Client: Which surface of the target does this minibinder cover?

Consultant: A helical face of the pectinesterase inhibitor 3-like protein from Tripterygium wilfordii, where small and hydrophobic side chains lie among acidic ones. All structures and binding effects here are computed predictions, not measurements.

Client: The target sequence is: MRMNCLAFLSLLFTLLPFHLQSISTGTAYIHRSCNSTDDPKLCCKTLSRYPRVVQSNPARLARVAISVSHSHVNGVAAYLSNIINSREVSPTPIKDCADFLSDATEEIGDSLGQMREMGEDPGAPDFGSNVSNVETWMSAAFAYEELCKDELEYVTDVEMKKDLFDRVHHVQKITLNALGFAIEEECEHIRNILKMYEIASGQKVNLQKSSVFYSPNTKDDTKQAISLQYHPYG

The starting binder, our first parent, is: SLAEINAETREVLRSPGMDDAKAKRLIALNQRYKDYYAAHPGNITALIMAEVILGILERAQAANPDLRKEEIAAIRQDFAR

Predicted complex (target, then binder):
């Protein structure tokens, strides 16, 4: 746990050179960003050690969160693999859950690869499409983790069921945090597109209707779908 | 219940490939998750599951453009909002 230590370090950083103030700024940004997640404590616990990498950059925060999700899901997948390999007869629910986690790992890996190739400029021409792909893959990872949790209901060993469920549930929450940050990146890109549309057309767009749900699968040629949702009145 | 919808989703996803019958079941599951979300608006899991099913259908449609073309397009339109 680093939250109490980071608060203390933030106070010390006000007395230090610019490079150390950069660490304090990144820490504060991570803390603020985590407050909007479903589990702020877990978000902070997993991300607060990366303030220098994040440096108040939303794209970097999303990338770090995805990397953390990838590492944690791989760890649970390896744990399941060890159980399977240590037994002559592998319980079918554990094997099926491991297959789902393998699928989740692949989706998170694709997301991370895309994030590494895209750069950090939300105004770049391909940024919105590339972030939308990341959202799609991270959502798929979440879904595979959900299905894995449901398979574990068929594990007959009560203590093993609880242990495995808790491990998968834990990493699913980490994946959800990463998905949330990827969604925030897409929302920011959409907002920039709509701002440019308003300037060019002189029309206002009602963003309130879009705040409840964004479909990650409307990406491709479908910047038009965003425009259609936000049709100017008149 | 959500667990019941998830159980059918696991069953459908166990089969390899994407034939017409699998696509039809996934389309029905997409609607079941949306109905569950409408009855339980705080359940973000149901919403995410519905979105993921659309993504699976869209990936399959890229390989077979005629696969349930109009039904998948209707689902895509629902989520564009």

The first step is T45K. The binder's T45, in helix 3, rests against the target's F142 and E146. What happens?

Consultant: It is predicted to weaken binding, and the model cannot place the variant reliably. Lysine might seem a match for E146, but a long, charged side chain may sit poorly beside the ring of F142.

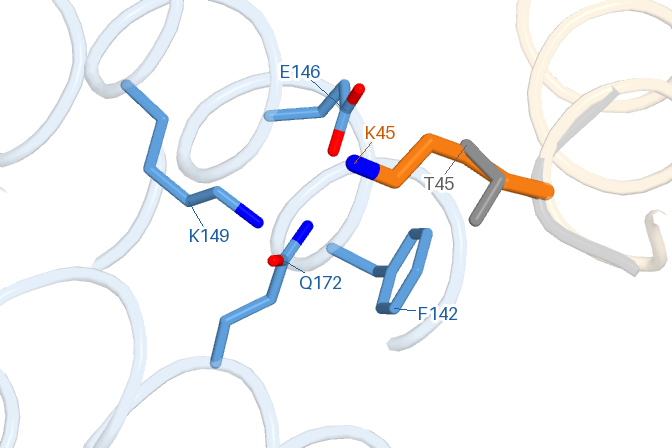
T45K overlaid on the parent's pose near F142 and E146, with the old side chain gray, the new one orange and target residues blue. Dashes in these pictures mark polar contacts in a single prediction; some don't hold up in repeat predictions, and the text doesn't count them.

Client: What about E51D? The binder's E51, also in helix 3, only grazes the target's S139.

Consultant: It ranks worse, with no dependable binding geometry. So faint a contact explains little, though aspartate keeps a negative charge near an acidic surface and favors helices less than glutamate does.

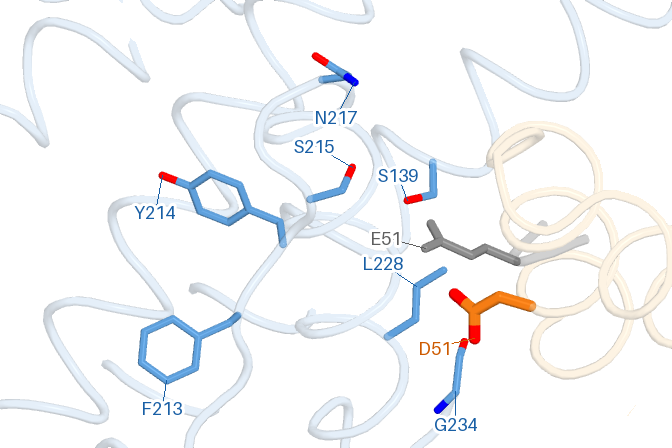
E51D with target residues including S139.

Client: And M49R? The binder's M49 lies against the target's A143, E146 and L147.

Consultant: The modelled interface deteriorates, and the binder's placement becomes uncertain. Arginine probably brings charge into a spot that suits a nonpolar chain, despite the nearby E146.

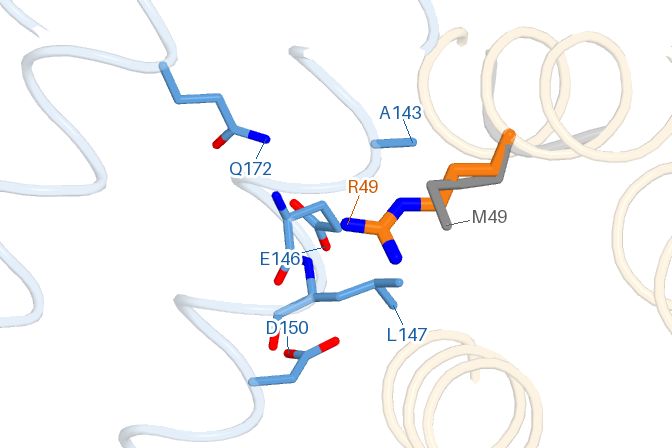
M49R overlaid on the parent's pose beside target A143, E146 and L147.

Client: In binder helix 1, R14 forms salt bridges with the target's D96 and E151. How does R14T fare?

Consultant: It underperforms in silico and yields no trustworthy complex. Threonine is short and neutral, so losing those bridges is the likely cost.

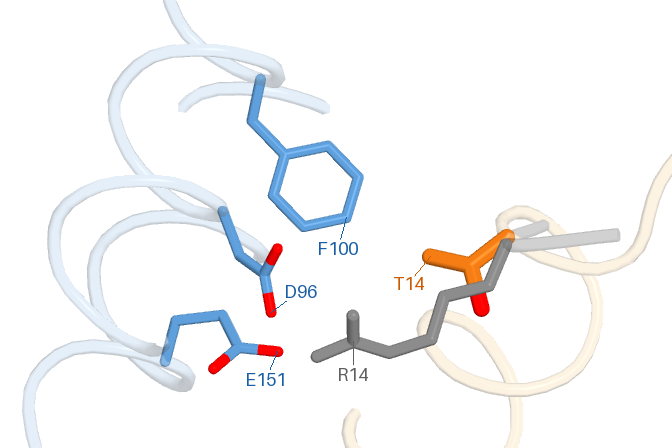
R14T overlaid on the parent's pose beside target D96 and E151.

Client: Next is R10F. The binder's R10 lies along the target's F100 and L147 and forms salt bridges with D150 and E151.

Consultant: By the model, this variant is less likely to bind, and its position is unresolved. Phenylalanine could suit the hydrophobic neighbors, but arginine presumably serves both kinds, with its carbon chain and its charged tip.

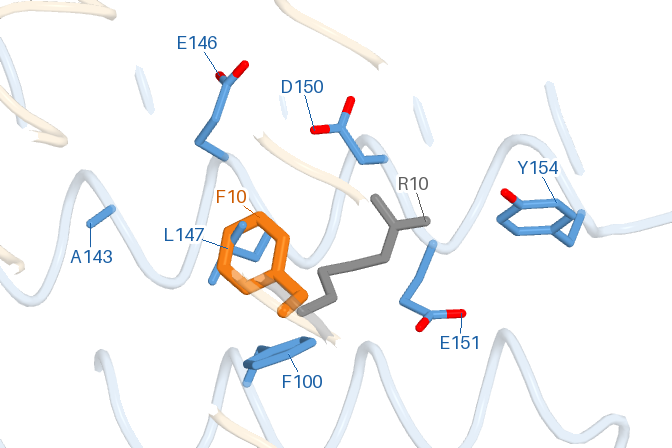
R10F overlaid on the parent's pose among target F100, L147, D150 and E151.

Client: What does T45Q do to the threonine beside the target's F142 and E146?

Consultant: It ranks worse, again without a reliable placement. Glutamine is neutral, so charge alone cannot account for both results here. A flexible side chain with a polar end may be the shared problem.

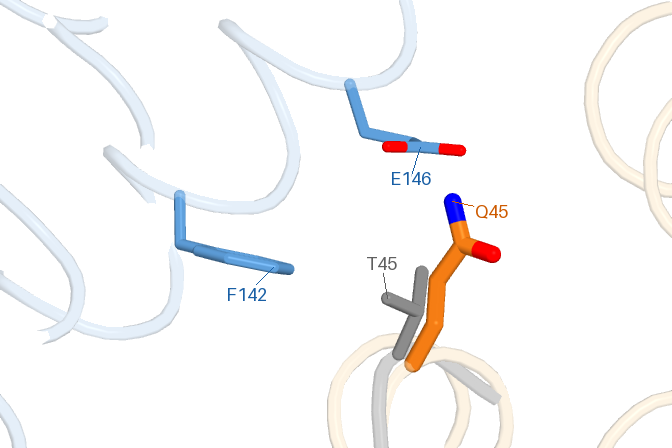
T45Q overlaid on the parent's pose beside target F142 and E146.

Client: And E51R, replacing the glutamate that grazes the target's S139?

Consultant: It is predicted to strengthen binding, and becomes the parent. The binder repositions, with R51 lightly touching the target's E135 and T136. Those contacts are faint, but trading negative for positive charge near E135 plausibly helps.

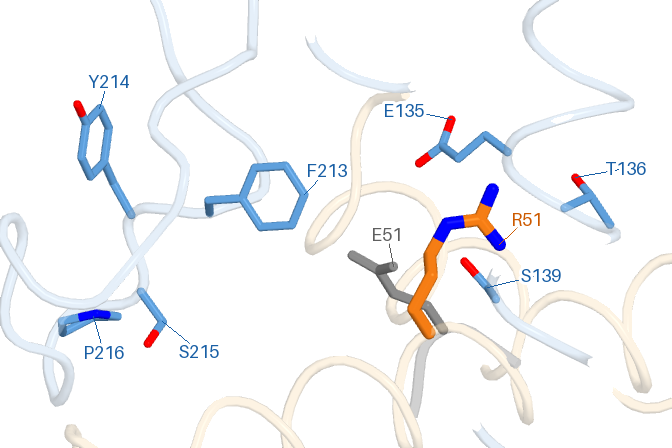
E51R with target E135, T136 and S139.

Client: On that parent, what about M49Q, at the methionine against the target's A143, E146 and L147?

Consultant: The modelled interface deteriorates sharply, leaving no credible arrangement. Glutamine is close to methionine in size, which suggests that its polar amide is unwelcome in this patch.

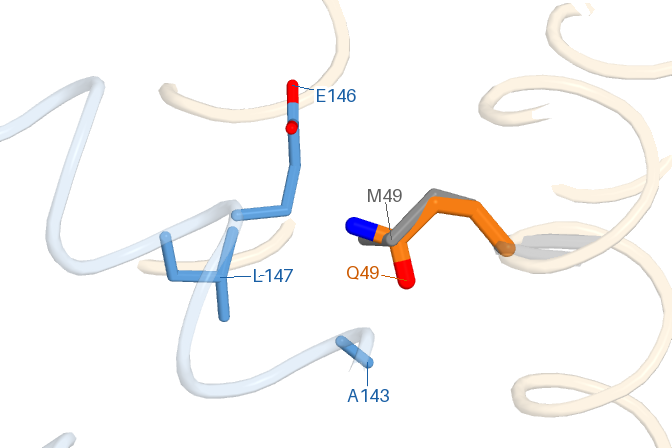
M49Q overlaid on the parent's pose beside target A143, E146 and L147.

Client: A38I is in binder helix 2, where the alanine has no consistent contact with the target. What is the result?

Consultant: It ranks about level with the parent, which stays. The binder moves, but isoleucine finds no lasting partner either, so the extra bulk seems to add nothing.

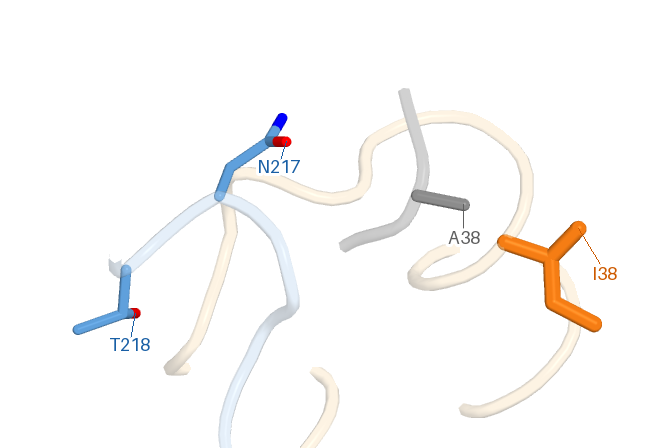
A38I with target N217 and T218.

Client: How about M49I, again at the methionine against the target's A143, E146 and L147?

Consultant: It is far less likely to bind, by the model, and no placement is convincing. Hydrophobicity alone appears insufficient. Taken with arginine and glutamine, branched isoleucine suggests a need for a chain that is both nonpolar and slender.

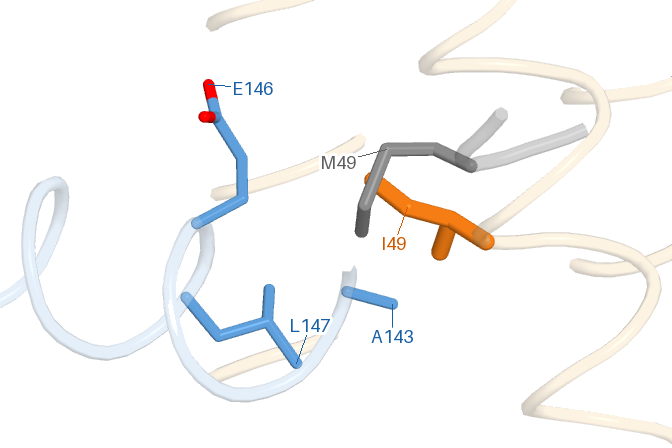
M49I with target A143, E146 and L147.

Client: And Y37L? This tyrosine in binder helix 2 makes no regular contact with the target.

Consultant: Predicted binding is essentially unchanged, so the mutation is not kept. The binder's position changes, yet leucine also holds no stable contact, probably because this site lies outside the interface.

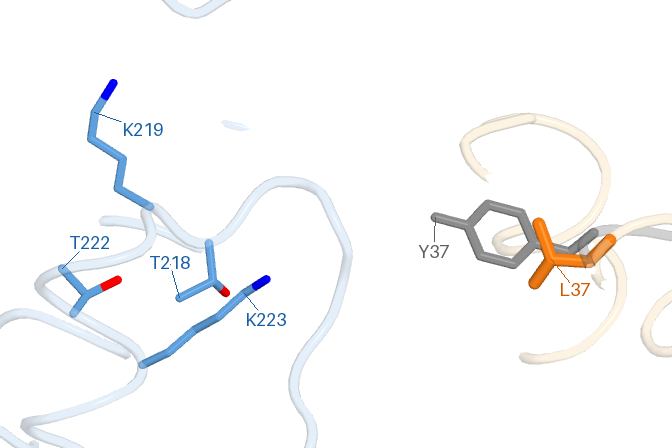
Y37L with target T218, K219, T222 and K223.

Client: Now V52G. The binder's V52, in helix 3, sits against the target's S139, A140 and A143.

Consultant: It outperforms the parent in silico by a wide margin, making E51R/V52G the new parent. G52 only skims those residues, but the binder resettles. Its R51 gains hydrogen bonds to the target's S132, including the backbone, and its L13 meets the target's F100. Meanwhile, binder N6 loses its hydrogen bond to E146 and its packing against D150, and binder I44 leaves L176.

Glycine usually destabilizes a helix. Here, I infer, removing the side chain lets helix 3 fit more closely against small target residues.

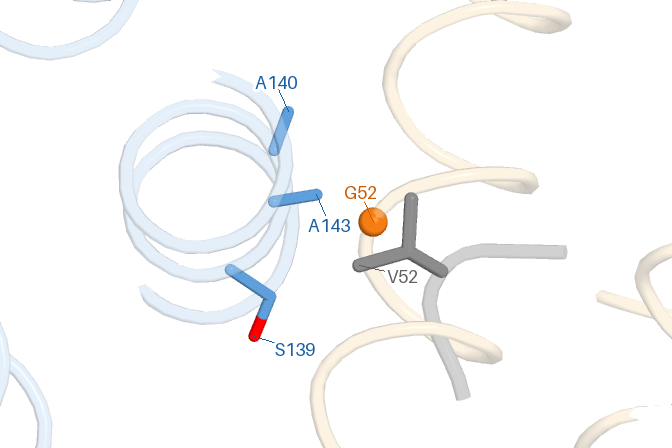
V52G with target S139, A140 and A143.

Client: What follows from E58N? The binder's E58 just brushes the target's T136.

Consultant: It makes no real difference in silico and is not carried forward. N58 brushes T136 too, while the binder's R76 loses hydrogen bonds to the target's S132 and N133. Neither those bonds nor the charge at 58 appears decisive.

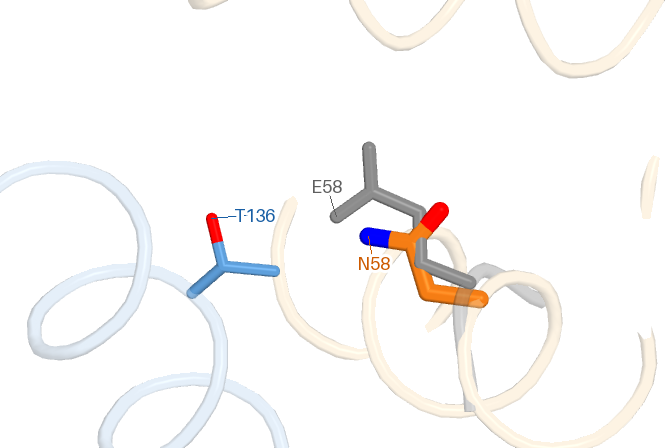
E58N with target T136.

Client: Then R51L. In this parent, R51 hydrogen-bonds to the target's S132 and T136, forms a salt bridge with E135 and lies along E135, T136 and S139.

Consultant: That is predicted to weaken binding. Leucine still rests against T136 and S139 but cannot make the polar bonds. Binder L13 also parts from F100, and binder R76 loses its bond to N133. Alongside the glutamate and aspartate results, this points to arginine's reach, charge and hydrogen bonding as its advantage.

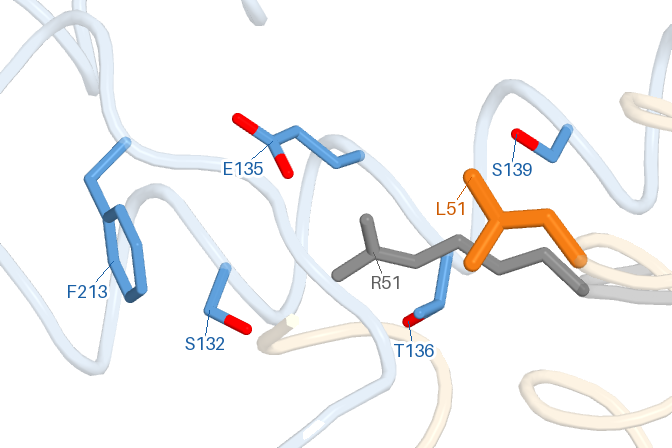
R51L with target S132, E135, T136 and S139.

Client: What of T45Y, where the threonine now rests against just the target's F142?

Consultant: The ranking holds roughly steady, and the parent is retained. Y45 keeps the F142 contact. Binder R10 gains a hydrogen bond to Y154 and R14 settles against D96, while binder N6 and M49 lose contact with L147 and R76 loses its bond to S132. An aromatic ring may suit F142 better than lysine or glutamine, although those mutations were made in a different parent.

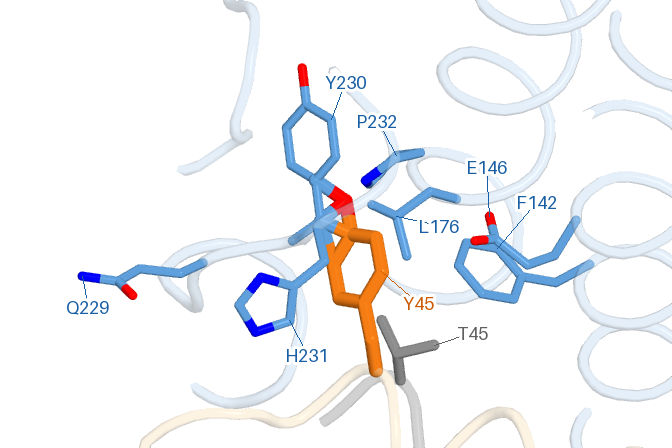
T45Y with target F142, E146 and L176.

Client: And R59Q? The binder's R59, in helix 3, forms salt bridges with the target's E107 and D110.

Consultant: The modelled interface is about as good as before, and the parent stands. Q59 keeps only a glancing contact with E107. The lost bridges seem to matter little, perhaps because water competes for them.

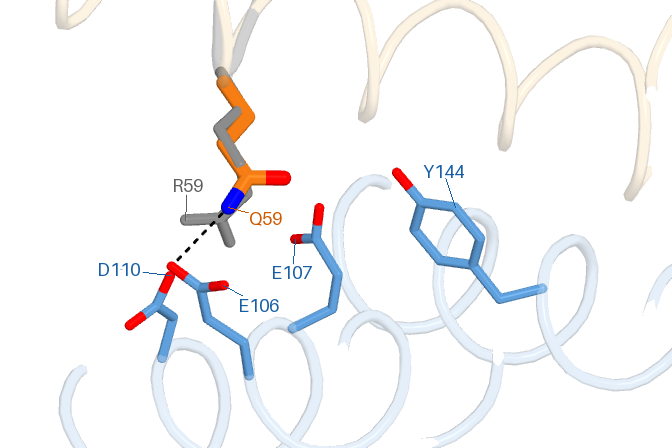
R59Q with target E107 and D110.

Client: Which design is best overall?

Consultant: E51R/V52G, which ranks far better than the start and has a confidently predicted interface. Its sequence is: SLAEINAETREVLRSPGMDDAKAKRLIALNQRYKDYYAAHPGNITALIMARGILGILERAQAANPDLRKEEIAAIRQDFAR

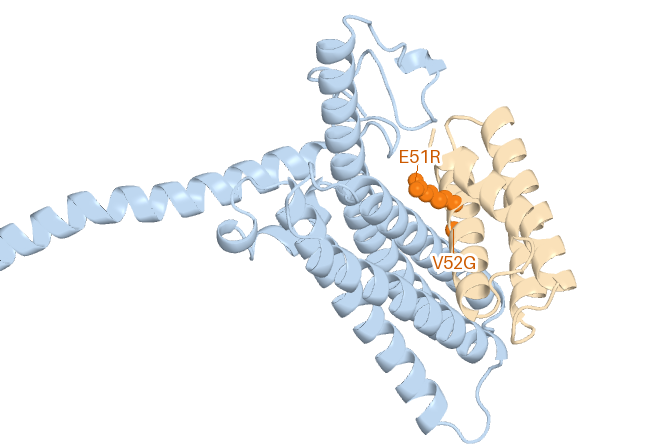
The whole final complex, target pale blue and binder pale orange, with orange spheres marking the side chains that differ from the start.

Client: So what does this target want from a binder?

Consultant: The predictions favor arginines at binder positions 10 and 14, facing the target's D96, D150 and E151, and another at 51, reaching S132, E135 and T136. They favor slender, nonpolar methionine at 49, against A143 and L147, and glycine at 52, opposite S139, A140 and A143. Position 45 accepts threonine or tyrosine beside F142, while the substitutions at 37, 38, 58 and 59 matter little.

They argue against removing the charge at 10, 14 or 51, against polar or branched replacements at 49, against valine's bulk at 52, and against lysine or glutamine at 45.